Interviewer: What part of the target does this binder cover?

Designer: A patch of helices, strands and loops on a TIR domain-containing protein from the zebra mussel, Dreissena polymorpha. It mixes hydrophobic side chains with polar and charged ones.

Interviewer: The target sequence is MDIPSFKIKMIGRYKYHVYLAYSYEGQEFIADNVLPKLSELGYKVFSQEDIIPGLNLCSVIRKAIHVSRCVLFVVSSGCEDSNEWCIAVHMANEEAIQRRKHITLELLYDYNCLDGIPGADKLIHQNYFMEFPRHGSDHEVTAFWTDFEHKLISIDNSAIETSMTFLATNTERS

The starting minibinder, 63 residues long, is NEREKYERLMRIRGQMQSMLAQGKSSKEIVDFLQREMEKADEEEKAFLAFLLIMLIIYKKRNR

Predicted structure:
């Protein structure tokens, strides 16, 4: 059976499929769940642990996002106090503007960072964050990862299409 | 049509940034995002959720 080839995701001109942004409080969840799942699905990941100490943080993050097909934000306690996480939000926004395409996904691990934003919970329940079922059954966790894969494939395919459109624009204008 | 959607999303982002600069409350901004959410397709809704992430940063700057 020829399985390995369909598990490898196309990367195109990018160095990474996913820039992974998280705060310290989410670190164990990232290491134990998110990174293994991304690897299993065949994605090449730049994580915040890959940032080389001693370099200009903004420049490193901007460059890493620029060479990534999409950006995955893990929203958890302390994310608003994480310099790396906050810089990644700004750089992802700038990169999306430059590409003229949406390139971000949001995984909600816990609600604490939303405290003090009235009504934010209603926006979450309209199913625009991928809400991890921290106290969920095995069935709920399995369903979460299925939805995660579908959403990641969807935005990854969109990033591929944007790349192809850019190349076509350079050779054809219509 | 994707260009038109993107331009609309940029106008929404600009409005949110203006509201932040004017000192509008988080509730006012969330209510604005919710109204835009009701008009949005699935891709646009994902973008609006990203704008909520930006509001989290605004909350930090106002503490």
């Amino acid at each position: 059976m020829d399985i390995p080839s369909f598990k490898i995701k196309m990367i195109g001109r990018y160095k990474y499929h996913v820039y992974l942004a998280y705060s310290y409080e989410g670190q164990e969840f990232i290491a134990d769940n998110v990174l293994p799942k991304l690897s299993e699905l065949g994605y090449k990941v730049f994580s915040q642990e890959d940032i080389i100490p001693g370099l200009n943080l903004c420049s490193v993050i901007r460059k890493a996002i620029h060479v990534s097909r999409c950006v995955l934000f893990v929203v958890s306690s302390g994310c608003e106090d994480s310099n790396e996480w906050c810089i990644a939000v700004h750089m992802a926004n700038e990169e999306a503007i430059q590409r003229r395409k949406h390139i971000t996904l949001e995984l909600l691990y816990d609600y604490n960072c939303l405290d003090g934003i009235p009504g934010a919970d209603k926006l979450i329940h309209q199913n625009y964050f991928m809400e991890f079922p921290r106290h969920g059954s095995d069935h709920e966790v399995t369903a979460f990862w299925t939805d995660f894969e579908h959403k990641l494939i969807s935005i990854d395919n969109s990033a591929i299409e944007t790349s192809m459109t850019f190349l076509a624009t350079n050779t054809e204008r219509s | 049509n994707e260009r038109e959607k993107y331009e609309r999303l940029m106008r929404i982002r600009g409005q949110m940034q203006s509201m932040l600069a004017q000192g509008k409350s988080s509730k006012e901004i969330v209510d604005f995002l919710q109204r835009e959410m009701e008009k949005a397709d699935e891709e646009e809704k994902a973008f609006l959720a990203f704008l909520l992430i930006m509001l989290i940063i605004y909350k930090k700057r106002n503490r």

How do they meet?

Designer: The binder's third helix lies across target residues including Val89, Leu123 and Phe129. Its first helix sits by the target's Asn93, Ile97 and Arg100, and its second by Pro118 and Lys122. All structures here are computed, and every outcome comes from assessing a modelled interface, with no measurement behind it.

Interviewer: With that design as the baseline, what does K45R/K59M do?

Designer: In the binder's third helix, Lys45 rests against target Tyr128, while Lys59 touches Ile117 and hydrogen-bonds to the backbone of Asp115. The mutant ranks lower. Arg45 keeps Tyr128 and Met59 keeps Ile117, but methionine cannot donate that hydrogen bond. This may be the cost, though the mutations aren't separated.

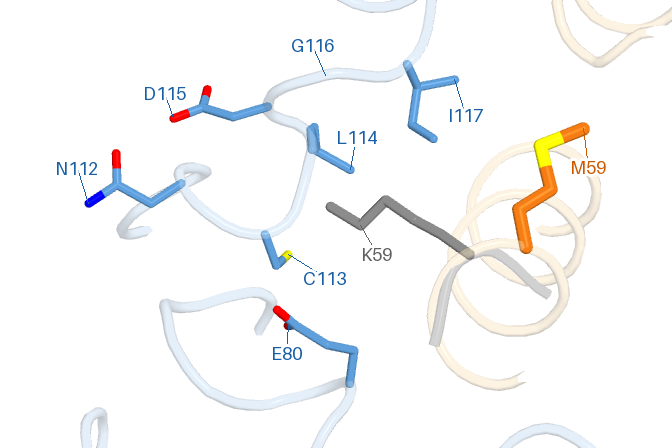
K59M near target Asp115 and Ile117, with the old side chain gray, the new one orange and target residues blue. Only one of the repeated predictions is pictured each time, with dashes for its possible hydrogen bonds; a bond that most other predictions lack is treated as absent in the text.

Interviewer: And L33A/K60Q?

Designer: Binder Leu33, in the second helix, only grazes target Leu123, and Lys60, near the end of the third, lies against Glu80. The pair is predicted to be deleterious, and the binder can no longer be placed reliably. Alanine might weaken the binder's own core, or glutamine might give up a useful charge beside an acidic residue.

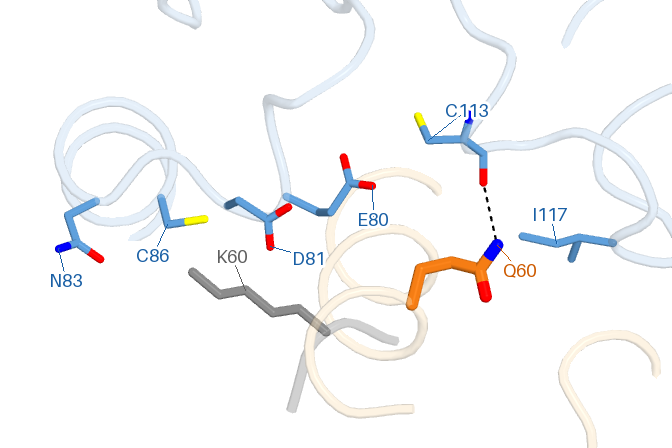
K60Q with target Glu80, Asp81 and Cys113.

Interviewer: What about R13N, in the first helix?

Designer: Arg13 leans on target Asn93 and hydrogen-bonds to it. This mutant is predicted to bind more tightly and becomes the baseline. Asn13 keeps the hydrogen bond, and binder Met54 gains contact with target Val89. A short amide may do the same job with less flexibility to lose, letting the third helix settle closer.

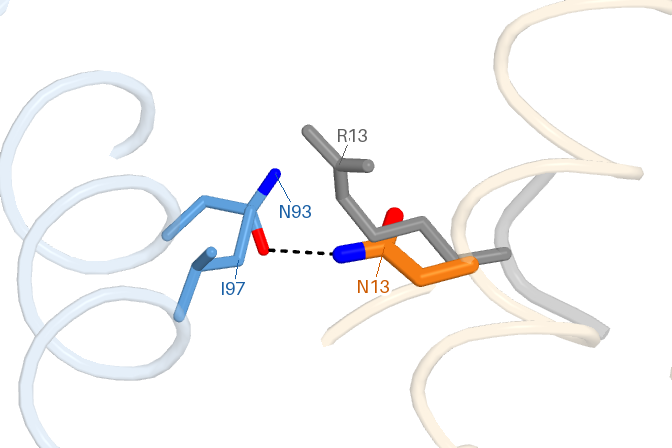
R13N beside target Asn93 and Ile97.

Interviewer: How does F47W fare?

Designer: Phe47, in the third helix, contacts target His102. The mutation is predicted to be beneficial, so it is carried forward. Trp47 retains His102 and also reaches Ala96 and Lys101. Its larger ring probably covers more of the surface where a target helix runs into a loop.

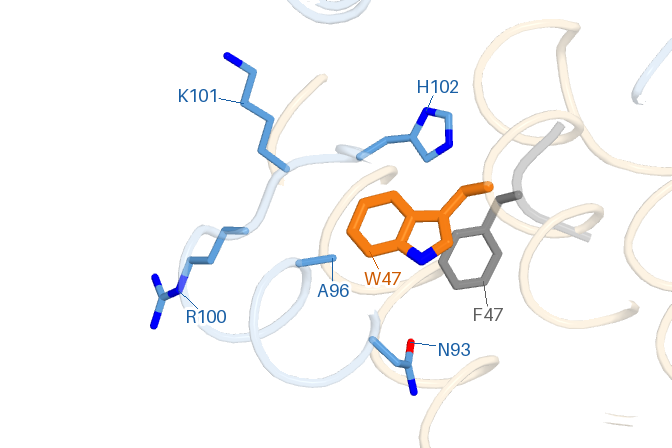
F47W among target Ala96, Lys101 and His102.

Interviewer: And I57V, farther along that helix?

Designer: Ile57 sits against target Cys86 and Val89. The change is predicted to be neutral, and isoleucine stays. Valine holds both contacts and adds His90, so a slightly smaller branched hydrophobe seems to serve about equally well.

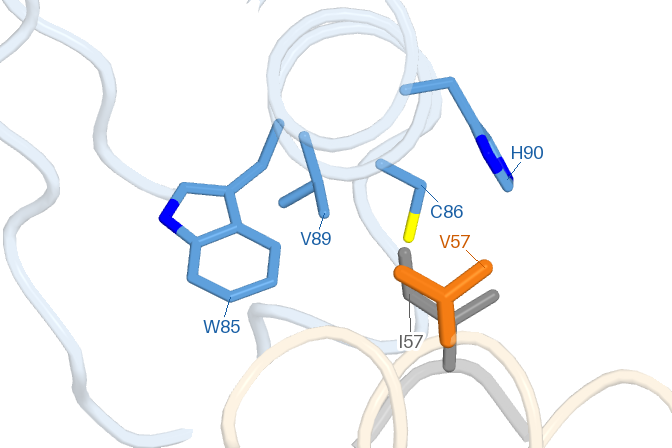
I57V with target Cys86, Val89 and His90.

Interviewer: What happens with E43D/A46R?

Designer: Both lie early in the third helix, where Glu43 touches target Ile160 and Ala46 just brushes His102. The mutant ranks lower. Asp43 finds no consistent partner, and Arg46 makes little more contact than alanine did. Farther off, binder Lys59 loses a hydrogen bond to the backbone of target Cys113. Shorter reach at 43 or added bulk at 46 could be shifting the helix.

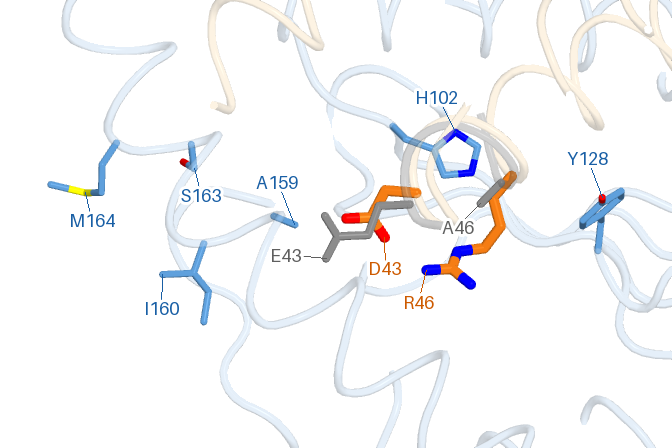
E43D/A46R near target His102 and Ile160.

Interviewer: What does the hydroxyl added by F50Y do?

Designer: Phe50, midway along the third helix, nestles among target Phe73, Val89, Asn93, Thr104 and Glu106. The mutant is predicted to bind more weakly. Tyr50 occupies much the same pocket and hydrogen-bonds to the backbone of Val89. That bond probably fails to repay the cost of stripping water from the hydroxyl and fitting it in.

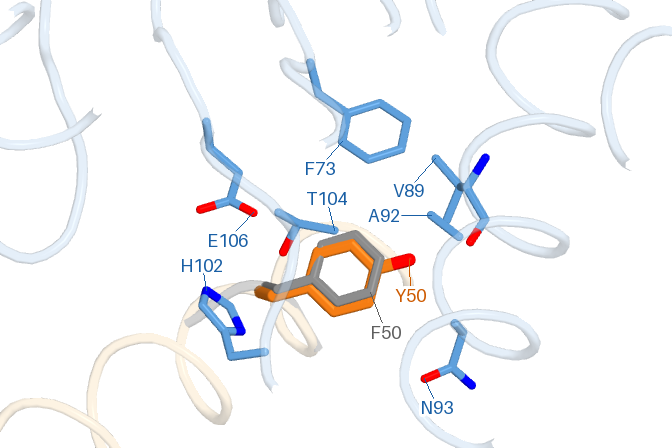
F50Y amid target Phe73, Val89, Asn93, Thr104 and Glu106.

Interviewer: How about A46G?

Designer: Ala46 has only that faint contact with target His102. The mutant ranks about level with the baseline, so alanine remains. Gly46 makes a backbone hydrogen bond to His102, while binder Met37 loses touch with target Leu123. The gain may be offset by that loss, or by glycine's poor helix-forming tendency.

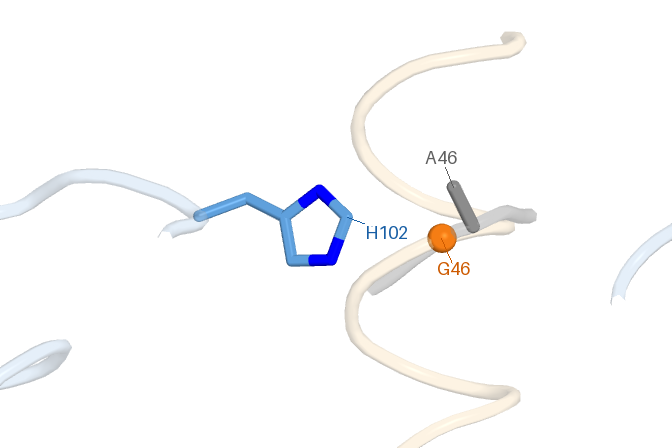
A46G next to target His102.

Interviewer: And F50Y/L52F together?

Designer: Phe50 is in its pocket, and nearby Leu52 contacts target Leu123 and Phe129. The combination is predicted to be deleterious. Phe52 spreads onto Leu114, Ile117 and Ala120 as well, and Tyr50 hydrogen-bonds to the backbones of Val89 and Asn93. However, binder Lys45 loses a hydrogen bond to target Tyr128, and Ile53 loses Val89. Since F50Y ranks lower alone, we can say only that Phe52 doesn't rescue it.

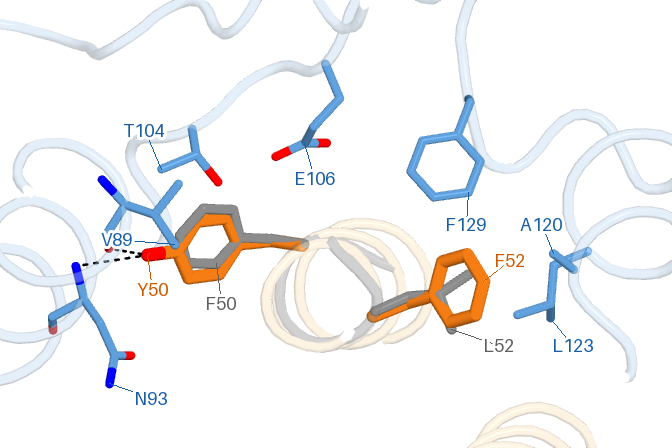
F50Y/L52F with target Val89, Asn93, Leu123 and Phe129.

Interviewer: What of D41E/L52N?

Designer: Asp41, in the loop before the binder's third helix, has no lasting contact with the target, while Leu52 meets Leu123 and Phe129. This mutant ranks far lower, with no dependable docking arrangement. I suspect asparagine, which is short, polar and a poor helix former, covers Leu123 badly. An effect from the loop can't be excluded.

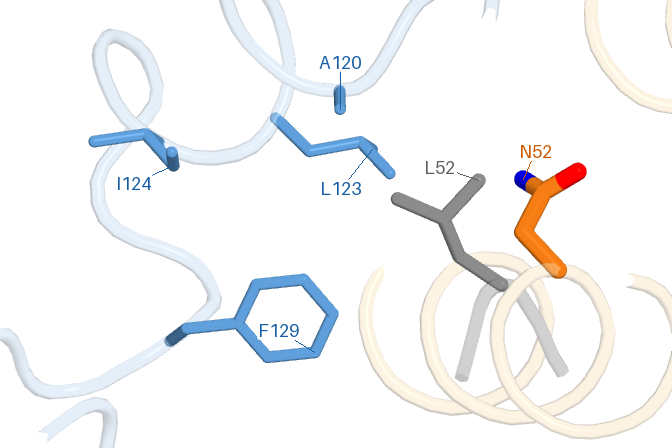
L52N near target Leu123 and Phe129.

Interviewer: And Y6Q/L52H?

Designer: Tyr6, in the first helix, lies against target Arg100 and hydrogen-bonds to the backbone of Ile97. Leu52 has the same partners as before. The pair is predicted to be beneficial, and both mutations enter the baseline. Gln6 preserves the tyrosine's contacts and adds a hydrogen bond to Arg100. His52 keeps Leu123 but drops Phe129, and binder Glu43 now hydrogen-bonds to the backbone of target His102. The new polar bonds may explain the gain, but neither mutation can claim it alone.

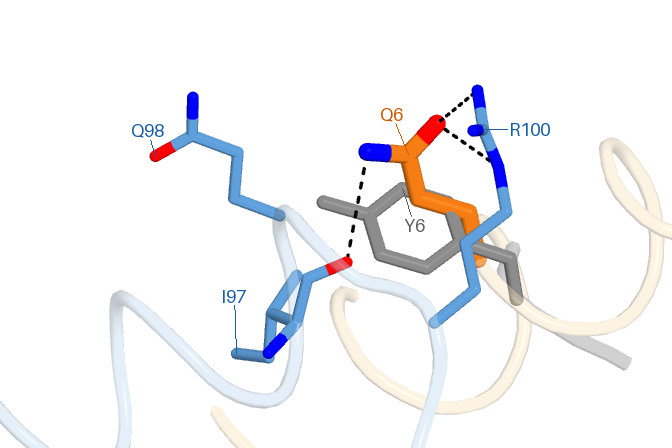
Y6Q by target Ile97 and Arg100, with the old binder laid onto the new pose.

Interviewer: What does F50I do?

Designer: Phe50 still fills the pocket lined by target Phe73, Val89, Asn93, Thr104 and Glu106. The mutant is predicted to bind much more weakly, and its position on the target becomes uncertain. Isoleucine is hydrophobic too, but shorter and branched near the backbone. Taken with the tyrosine result, this suggests the pocket favors a flat, nonpolar ring.

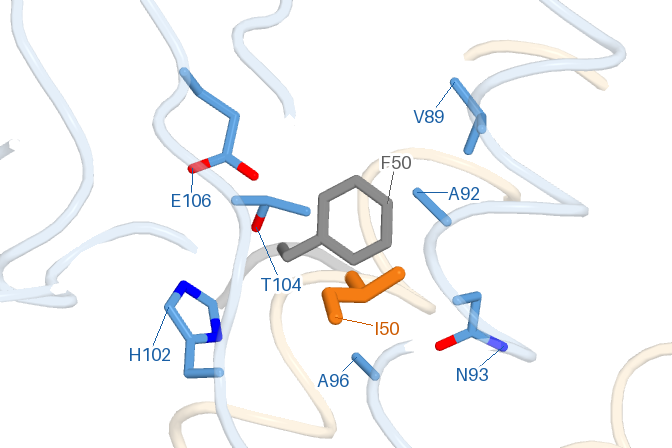
F50I with target Val89, Asn93, Thr104 and Glu106.

Interviewer: How does E42P/A46L compare?

Designer: Glu42, at the start of the third helix, skims target Tyr128, and Ala46 now rests on His102. The mutant ranks far below the baseline and yields no trustworthy complex. Leucine may crowd His102, which fits the results with arginine and glycine there. Proline could also distort the start of the helix.

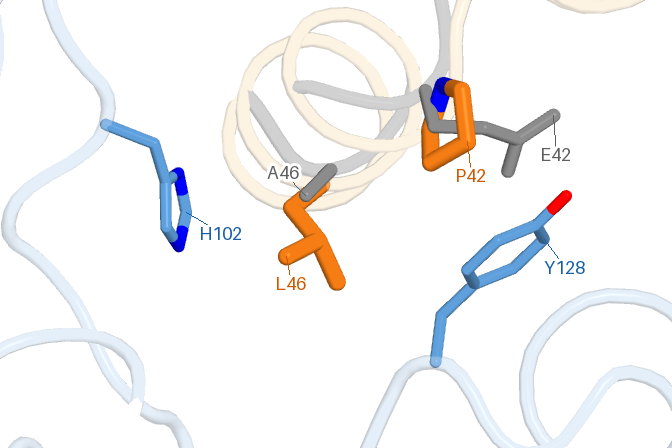
E42P/A46L near target His102 and Tyr128.

Interviewer: And F50I/I57Q?

Designer: That replaces the ring in the pocket along with Ile57, which contacts target Cys86 and Val89. It is predicted to be strongly deleterious, again without a well-defined placement. F50I does that by itself, so we learn little about glutamine at 57.

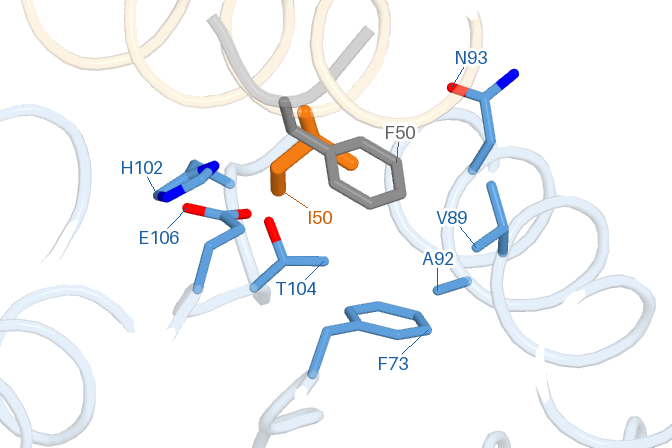
F50I near target Phe73, Val89 and Thr104, with the mutant laid onto the earlier design's pose.

Interviewer: What about A49S/K59Y?

Designer: Binder Ala49 tucks against target Leu123, Tyr128 and Phe129, and Lys59 hydrogen-bonds to the backbones of Cys113 and Asp115. Predicted binding is much weaker. Ser49 loses Leu123, and Tyr59 gives up those bonds for a glancing contact with Ile117. Binder Glu43 also lets go of target His102. A hydroxyl in a hydrophobic spot and the loss of lysine's amine are both plausible causes.

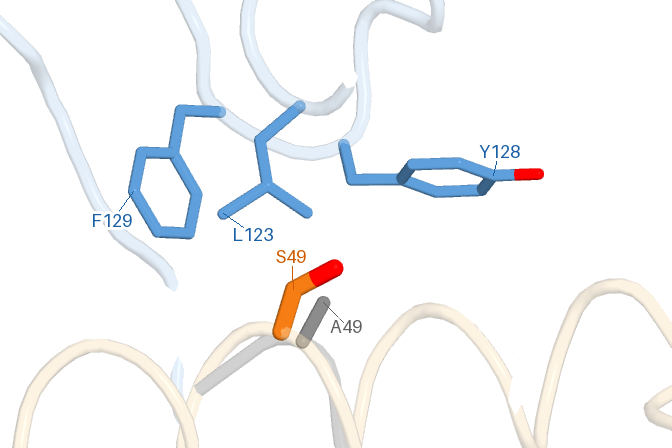
A49S against target Leu123, Tyr128 and Phe129.

Interviewer: And H52E on its own?

Designer: His52 leans on target Leu123. The mutant ranks much lower. Glu52 still touches Leu123, but neighboring contacts shuffle, with binder Ile53 losing target Trp85 and Glu106. Histidine is polar too, so the likelier problem is a negative charge pressed against a hydrophobic surface.

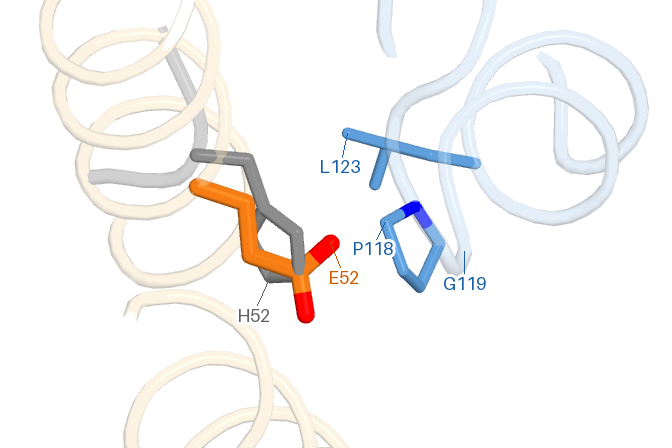
H52E beside target Pro118, Gly119 and Leu123.

Interviewer: What does I56V/I57A do?

Designer: Late in the third helix, Ile56 contacts target Glu80, Cys113 and Leu114, while Ile57 covers Cys86 and Val89. Shrinking both is predicted to be highly deleterious, leaving no reliable model of the complex. Valine at 57 is tolerated, but this double trim probably removes too much hydrophobic surface. I can't say which position matters more.

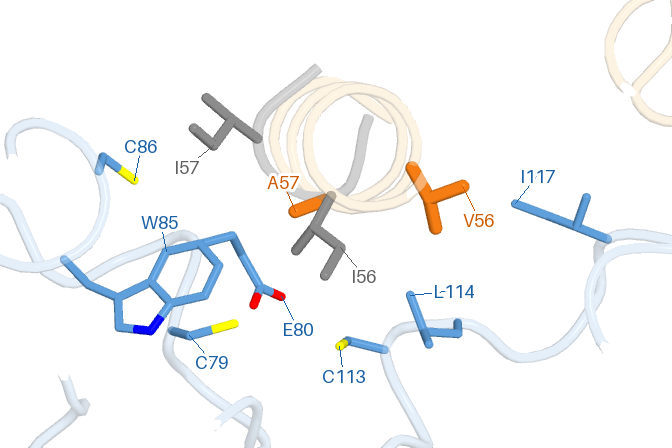
I56V/I57A with target Glu80, Cys86, Cys113 and Leu114.

Interviewer: And Q6Y/A46G?

Designer: Gln6 hydrogen-bonds to target Arg100 and the backbone of Ile97, and Ala46 rests on His102. The mutant ranks higher and becomes the baseline. The restored Tyr6 lies against Ile97 and Arg100 without those bonds, binder Lys5 and Leu9 join it at Arg100, and Gly46 makes its backbone hydrogen bond to His102. Glycine was neutral in an earlier background, so the gain may come from snugger packing around Tyr6 or from the combination.

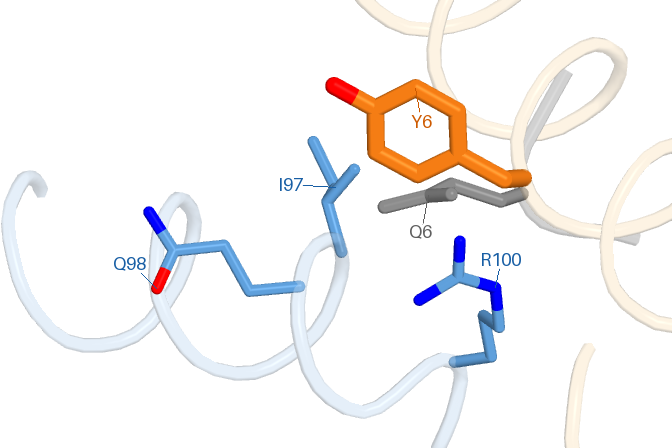
Q6Y beside target Ile97 and Arg100.

Interviewer: Which design comes out best overall?

Designer: That one, which carries R13N/A46G/F47W/L52H relative to the start. It ranks far higher than the starting design, and its interface is predicted with confidence. Its sequence is NEREKYERLMRINGQMQSMLAQGKSSKEIVDFLQREMEKADEEEKGWLAFLHIMLIIYKKRNR

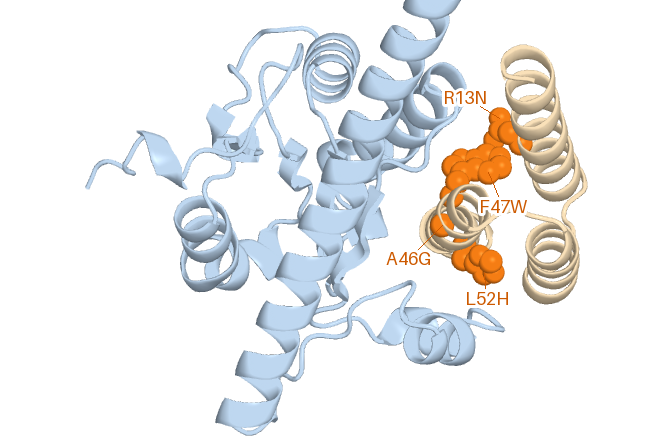
The final complex, with the target pale blue, the binder pale orange and side chains that differ from the start as orange spheres.

Interviewer: So what does this target want from a binder?

Designer: The predictions favor a well-fitted third helix, anchored by phenylalanine at 50 in the pocket around target Phe73, Val89 and Thr104. Branched hydrophobes at binder positions 53, 56 and 57 cover target Trp85, Cys86, Val89, Leu114 and Phe129. The favored designs keep 46 and 49 small, and have leucine or histidine at 52 against target Leu123.

Around that core, they favor tryptophan at 47 and asparagine at 13, both hydrogen-bonded to target Asn93 in the final model. Binder Tyr6 lies against target Ile97 and Arg100, Lys59 reaches the backbone of Cys113, and Lys60 forms a salt bridge with Asp81.

The clearest things to avoid are tyrosine or isoleucine at 50 and glutamate at 52. On the less certain evidence of paired mutations, the predictions also disfavor bulk at 46, serine at 49, asparagine at 52, shrinking 56 and 57 together, and replacing the lysines at 59 and 60.